# Nanobody substitutions against an excisionase family DNA binding protein

The target was an excisionase family DNA binding protein from Pseudonocardiaceae.

Target sequence: MSLEVLNNSIRDDRVEPEDEPCRTDLPRPIVLTVKEACQVLRISRWTLYDLIRARAIETITIGRSRRIPVSSVSKYIERRLAEDLQ

Starting nanobody, numbered sequentially along the chain: QVQLQESGGGLVQPGGSLRLSCAASGDVFNILLMGWYRQSPGKQRELVATITDSGNTYHVYSVKGRFTISRENAKNAWYLQMNSLKPEDTGVYYCHARVIGTGESWGQGTQVTVSS

All structures and binding effects described here came from computation rather than measurement.

## Step 1: T50F

Modeling suggested that, upon T50F in CDR2, the binder gained affinity for the target. Threonine had packed only against target L81, whereas phenylalanine spread across E78, L81, A82 and L85, probably burying more of this largely hydrophobic helix face. The pose shifted, bringing binder L33 and L47 onto L81, while binder T52 and S54 lost their hydrogen bonds to E78. This became the baseline.

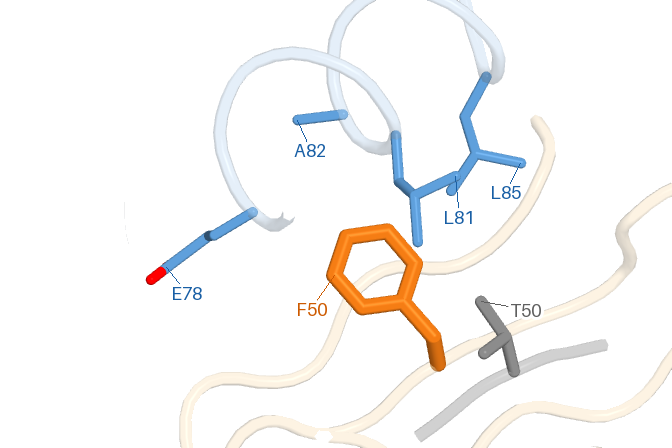
T50F beside target E78, L81, A82 and L85, with the old side chain gray, the new one orange and target residues blue. Dashes in these pictures mark polar contacts in a single prediction; the text follows the consensus of the predictions, so the two can differ.

## Step 2: L32F

After L32F in CDR1, the binder likely bound much more loosely. Leucine had rested against target V40, but the variant could not be placed with confidence. The rigid ring may have been too bulky for that space, and the baseline kept leucine.

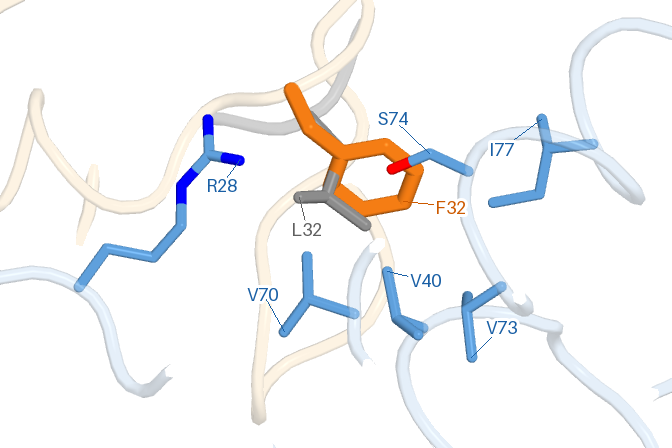
L32F overlaid on the earlier pose, among target R28, V40, V70, V73, S74 and I77.

## Step 3: F29S and N30R

The CDR1 pair F29S and N30R was flagged as a possible affinity gain. Both old residues had only grazed the target's loop around R28. Binder S29 now hydrogen-bonded to target D25, and R30 lay against L26 and P29 while bonding to the P27 backbone. Binder D27 also engaged target L26. An exposed loop offers polar partners that plausibly suited the new residues, though neither substitution could be credited alone. Both entered the baseline.

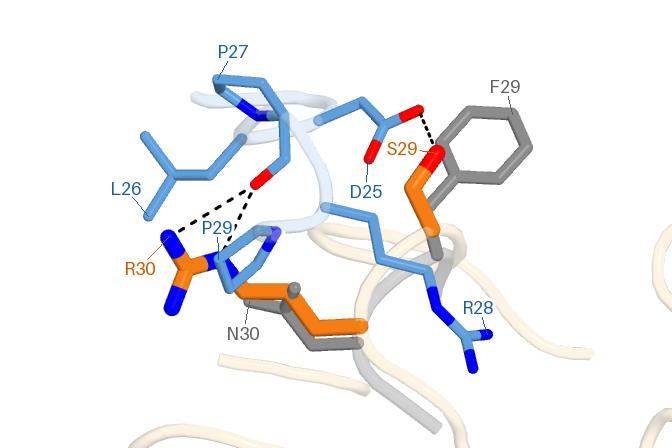
F29S and N30R along target D25, L26, P27, R28 and P29.

## Step 4: R98K

Adding R98K to CDR3 was predicted to make binding far weaker. Arginine had hydrogen-bonded to the backbone of target V40 and packed against I77; lysine merely brushed V40 and R42. Since the charge was preserved, arginine's reach and flat, hydrogen-bonding guanidinium probably mattered more. R98 stayed.

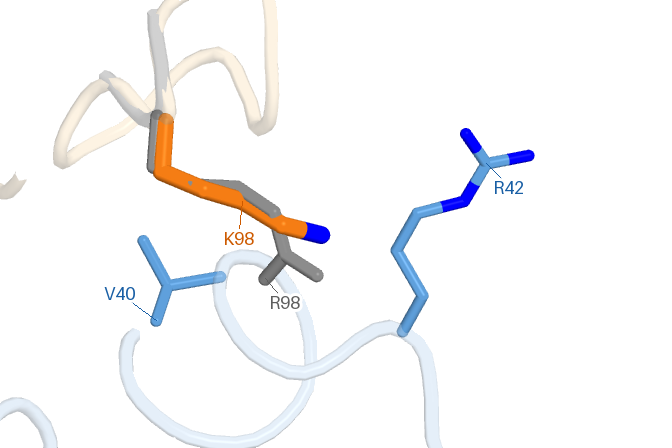
R98K near target V40 and R42, with the old binder overlaid on the new pose.

## Step 5: D27H

D27H in CDR1 appeared to impair predicted binding severely. Aspartate had fitted against target D25 and L26, bonding to the L26 backbone while its own main chain paired with that of T24. With histidine, no reliable pose emerged. A compact hydrogen-bond acceptor may have suited this close approach better than a ring, and the baseline was unchanged.

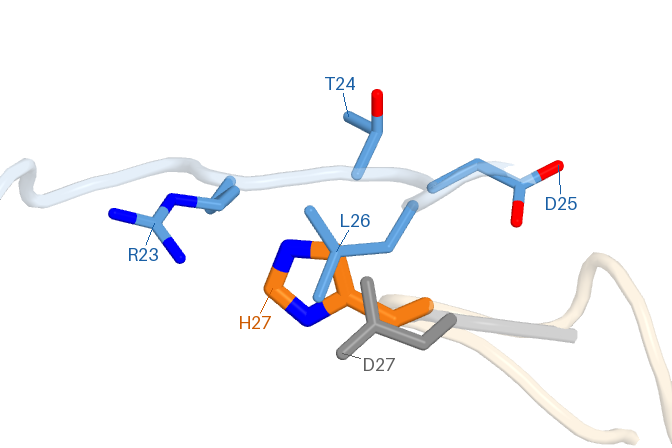
D27H overlaid on the earlier pose, beside target R23, T24, D25 and L26.

## Step 6: R30Q

Given R30Q, the variant was expected to roughly equal the baseline in binding the target. Glutamine kept the hydrogen bond to the target's P27 backbone but gave up the packing on L26 and P29, while binder S29 gained a backbone hydrogen bond to target R28. Positive charge therefore seemed dispensable here. With no clear gain, R30 remained.

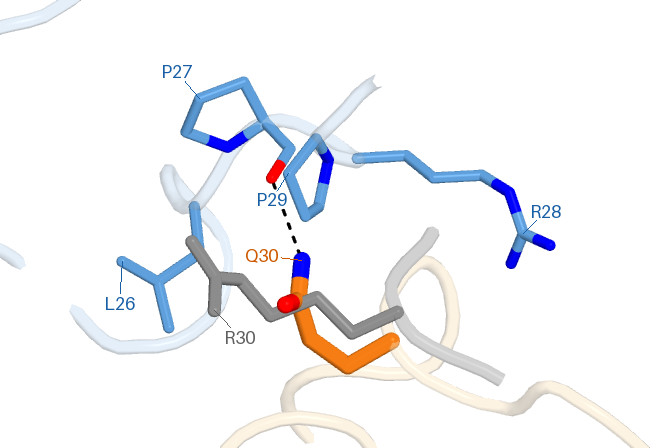
R30Q beside target L26, P27, R28 and P29.

## Step 7: L32W and Y58M

Modeling suggested that the binder lost much of its affinity upon L32W and Y58M. Binder L32 had contacted target V40, and Y58 in CDR2 had hydrogen-bonded to E78 and packed on E78 and A82. The variant had no dependable pose. Tryptophan may have crowded the site, and methionine lacks tyrosine's hydroxyl, but their effects could not be separated. Neither was kept.

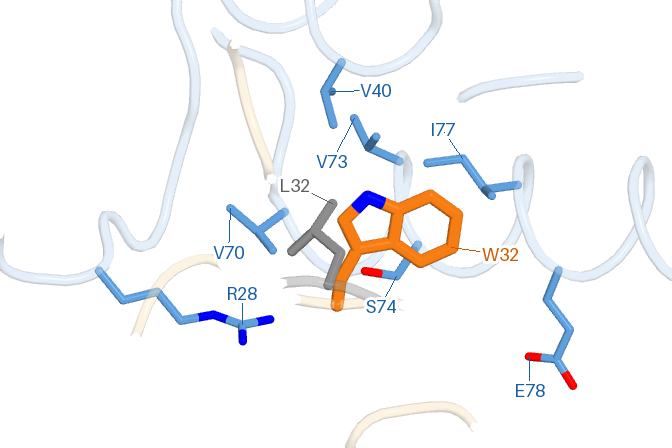
L32W overlaid on the earlier pose, among target R28, V40, V70, V73, S74, I77 and E78.

## Step 8: G101A

After G101A in CDR3, the binder likely bound far less tightly. Glycine had skimmed target Q39, alanine only skimmed E36, Q39 and V40, and binder L33 actually gained packing on I77. These contacts did not explain the loss. The loop may have needed a backbone conformation that favors glycine, which was retained.

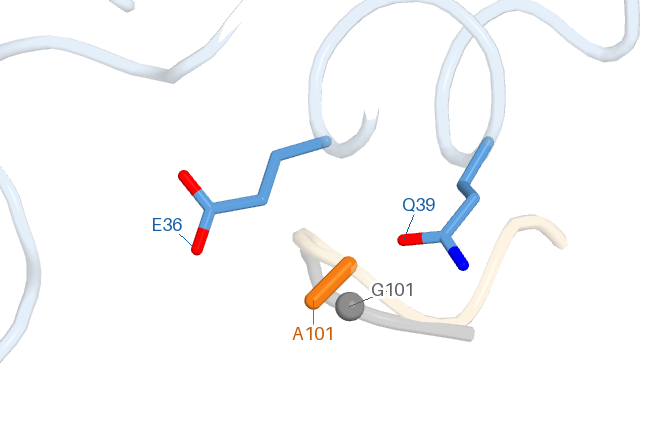
G101A near target E36 and Q39, with the old binder overlaid on the new pose.

## Step 9: R98I

R98I was flagged as a possible affinity loss. Isoleucine still packed on target I77 and also reached L3, but could not replace arginine's hydrogen bond to the V40 backbone. Nearby, binder I100 lost its packing on target L32, and E104 its packing on R42. The hydrophobic contacts may explain why isoleucine fared less badly than lysine, but the baseline kept arginine.

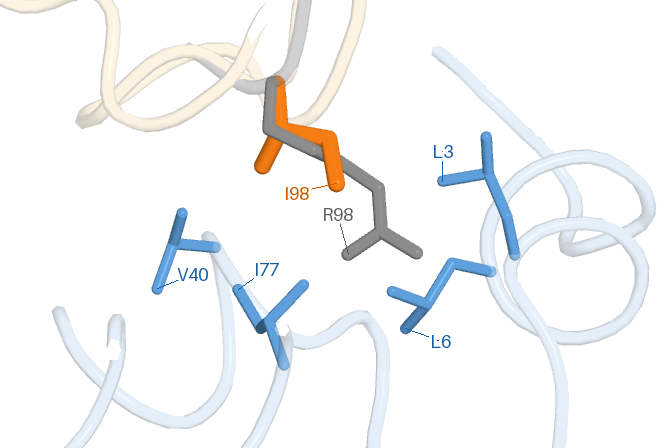
R98I near target L3, L6, V40 and I77, with the old binder overlaid on the new pose.

## Step 10: I100P and G103P

Adding I100P and G103P to CDR3 was expected to weaken binding greatly. Binder I100 had nestled against target P29, L32 and V70, while G103 had lightly touched Q39 and V40. The variant's placement was uncertain. Losing a hydrophobic anchor, constraining the loop with prolines, or both could have been responsible. The pair was dropped.

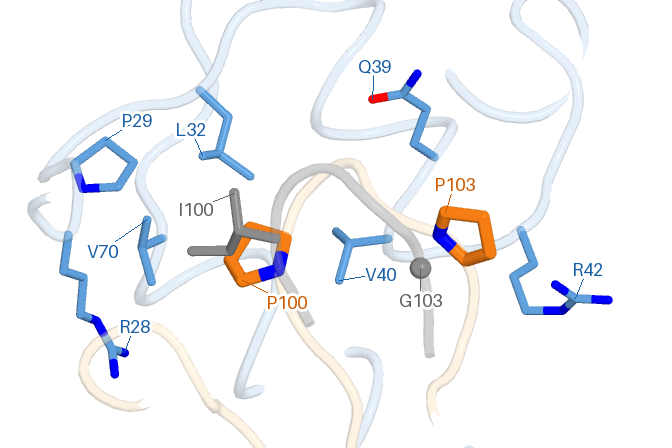
I100P and G103P overlaid on the earlier pose, near target R28, P29, L32, Q39, V40, R42 and V70.

## Step 11: T52G

T52G in CDR2 appeared to improve modeled binding to the target. Threonine had packed against target E78, which glycine scarcely reached. However, binder D53 now packed on and hydrogen-bonded to target S74, and S54 recovered its bond to E78, although binder I31 lost a backbone bond to R28. Removing the branched side chain probably let the loop settle against the helix. This became the new baseline.

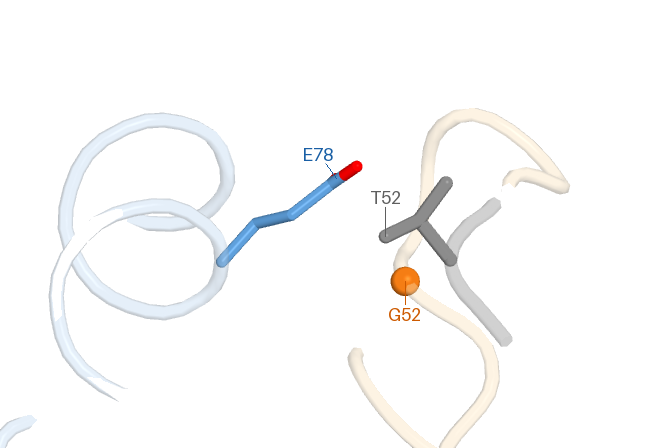
T52G beside target E78.

## Step 12: S29W and Y58H

Given S29W and Y58H, the variant was expected to fall short of the baseline. Tryptophan lost serine's hydrogen bond to target D25 and made only glancing contacts along the loop, while binder D27 lost its hold on D25 and L26. Histidine preserved the interactions with target E78 but not the packing on A82. New backbone bonds from binder I31 and G101 apparently did not compensate. Either substitution could have contributed, and neither was kept.

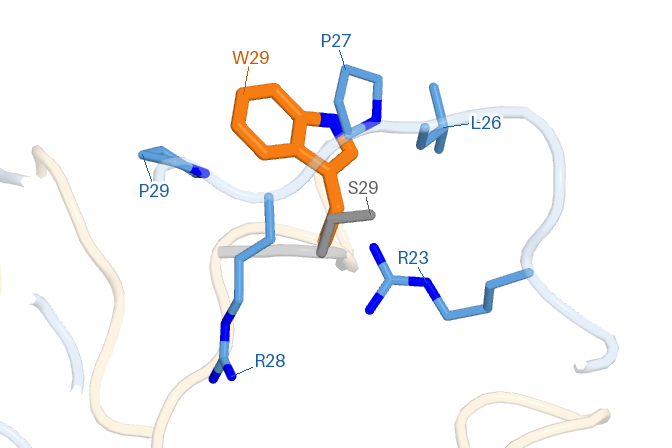
S29W near target R23, L26, P27, R28 and P29, with the old binder overlaid on the new pose.

## Step 13: L32N

Modeling suggested a steep loss of affinity upon L32N. Where leucine had packed on target V40, asparagine left the binder without a convincing pose. The two are similar in size, so the likely problem was a polar amide in hydrophobic surroundings. Leucine stayed.

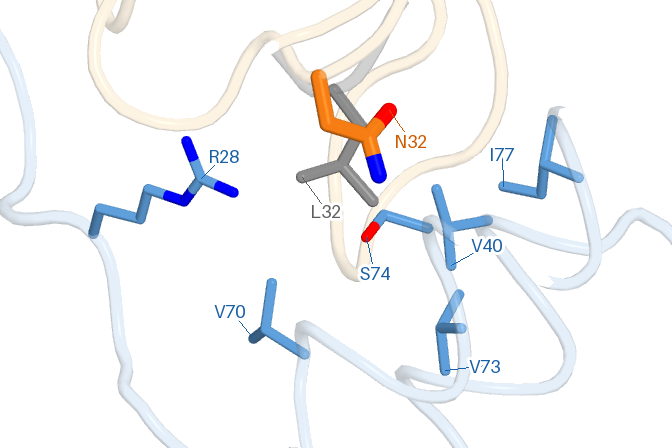
L32N overlaid on the earlier pose, among target R28, V40, V70, V73, S74 and I77.

## Step 14: R30S and F50T

After R30S and F50T, the binder likely bound much more weakly, and no trustworthy pose was found. Serine was probably too short to reproduce arginine's contacts with target L26, P27 and P29. Threonine reversed step 1, removing the ring that had covered the helix from E78 to L85. Both changes may have hurt, and the baseline stood.

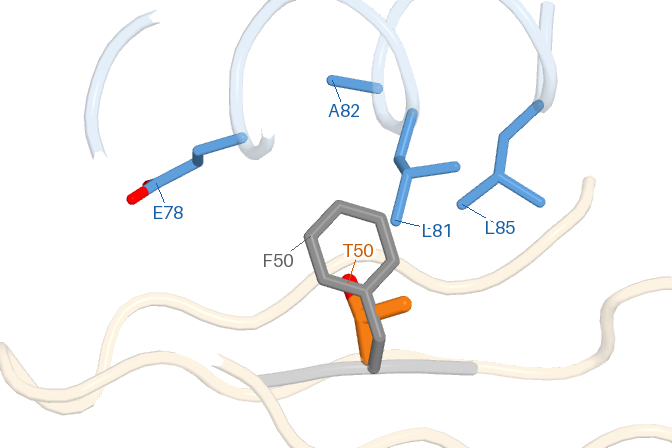
F50T overlaid on the earlier pose, beside target E78, L81, A82 and L85.

## Step 15: G26D

G26D in CDR1 was flagged as a possible large affinity loss. Glycine had just touched target T24 and D25, whereas aspartate made no lasting contact. The pose moved, and binder D27 lost its interactions with D25 and L26. Repulsion from target D25 or lost backbone freedom could each account for this. Glycine was retained.

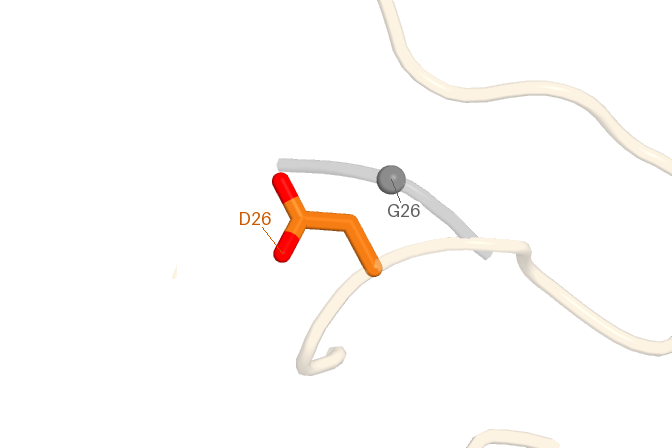
G26D, with the old binder overlaid on the new pose and no target residue close enough to draw.

## Step 16: L32V

Adding L32V was predicted to leave binding about the same. Valine traded leucine's packing on target V40 for light touches on R28, V40, V70, S74 and I77, and binder S54 gained a backbone hydrogen bond to E78. Together with the earlier variants, this suggested that a modest aliphatic side chain mattered more than tight packing on V40. The baseline kept leucine.

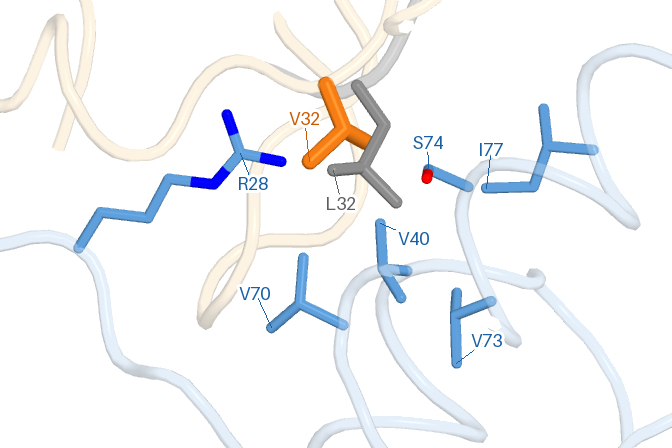
L32V among target R28, V40, V70, V73, S74 and I77.

## Step 17: L33Y and Y58N

L33Y in CDR1 with Y58N appeared to impair predicted binding substantially. Binder Y33 added target I77 to leucine's contact with L81, but N58 packed on L85 in place of the old interactions with E78 and A82. Binder S54 also lost its bond to E78, although D53 gained one through its backbone. A disturbed network around E78 was a plausible cause, but the bulkier Y33 could have shared the blame. Neither was carried forward.

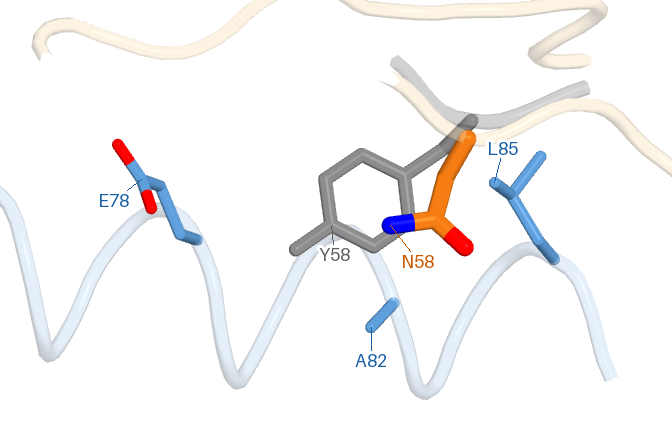
Y58N beside target E78, A82 and L85.

## Step 18: L32Y and F50V

Given L32Y and F50V, the variant was expected to fall far short of the baseline, and its pose was unresolved. Tyrosine put another ring where leucine had met target V40, and valine was probably too small to span E78 to L85 as phenylalanine had. Their shares of the loss were unknown, and both were discarded.

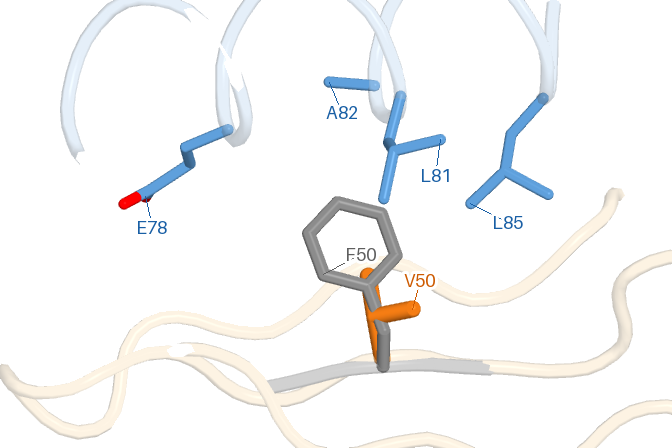
F50V overlaid on the earlier pose, beside target E78, L81, A82 and L85.

## The final design and what the target favors

The best design was the baseline from step 11, carrying F29S, N30R, T50F and T52G. It was predicted to bind far better than the starting nanobody, with moderate confidence in the modeled interface.

Final sequence: QVQLQESGGGLVQPGGSLRLSCAASGDVSRILLMGWYRQSPGKQRELVAFIGDSGNTYHVYSVKGRFTISRENAKNAWYLQMNSLKPEDTGVYYCHARVIGTGESWGQGTQVTVSS

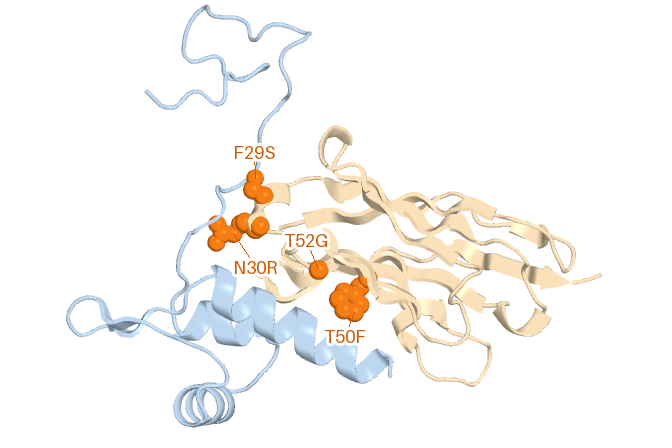
The final complex, with the target pale blue, the binder pale orange and side chains that differ from the start as orange spheres.

On the target's helix face at L81, A82 and L85, the predictions favored broad hydrophobic cover from binder F50, supported by L33, L47 and V60. The adjoining polar residues suited hydrogen-bonding partners: binder S54 and Y58 for E78, and D53 for S74, with D53 also forming a salt bridge to R28. Glycine at binder position 52 seemed to make room for these.

Along the target's T24 to P29 loop, the predictions favored polar CDR1 residues: D27, S29, and arginine or glutamine at 30 to reach the backbone. Near target V40, binder position 32 suited leucine or valine. In CDR3, R98 bonded to the V40 backbone, I100 filled a hydrophobic patch, and E104 paired with target R42.

The modeled losses argued against aromatic or polar residues at binder position 32, histidine at 27, and replacing R98, G26 or G101, even though those glycines hardly touched the target. Prolines in CDR3, smaller residues at 50 and replacements of Y58 also looked unfavorable, though these were tested only in pairs.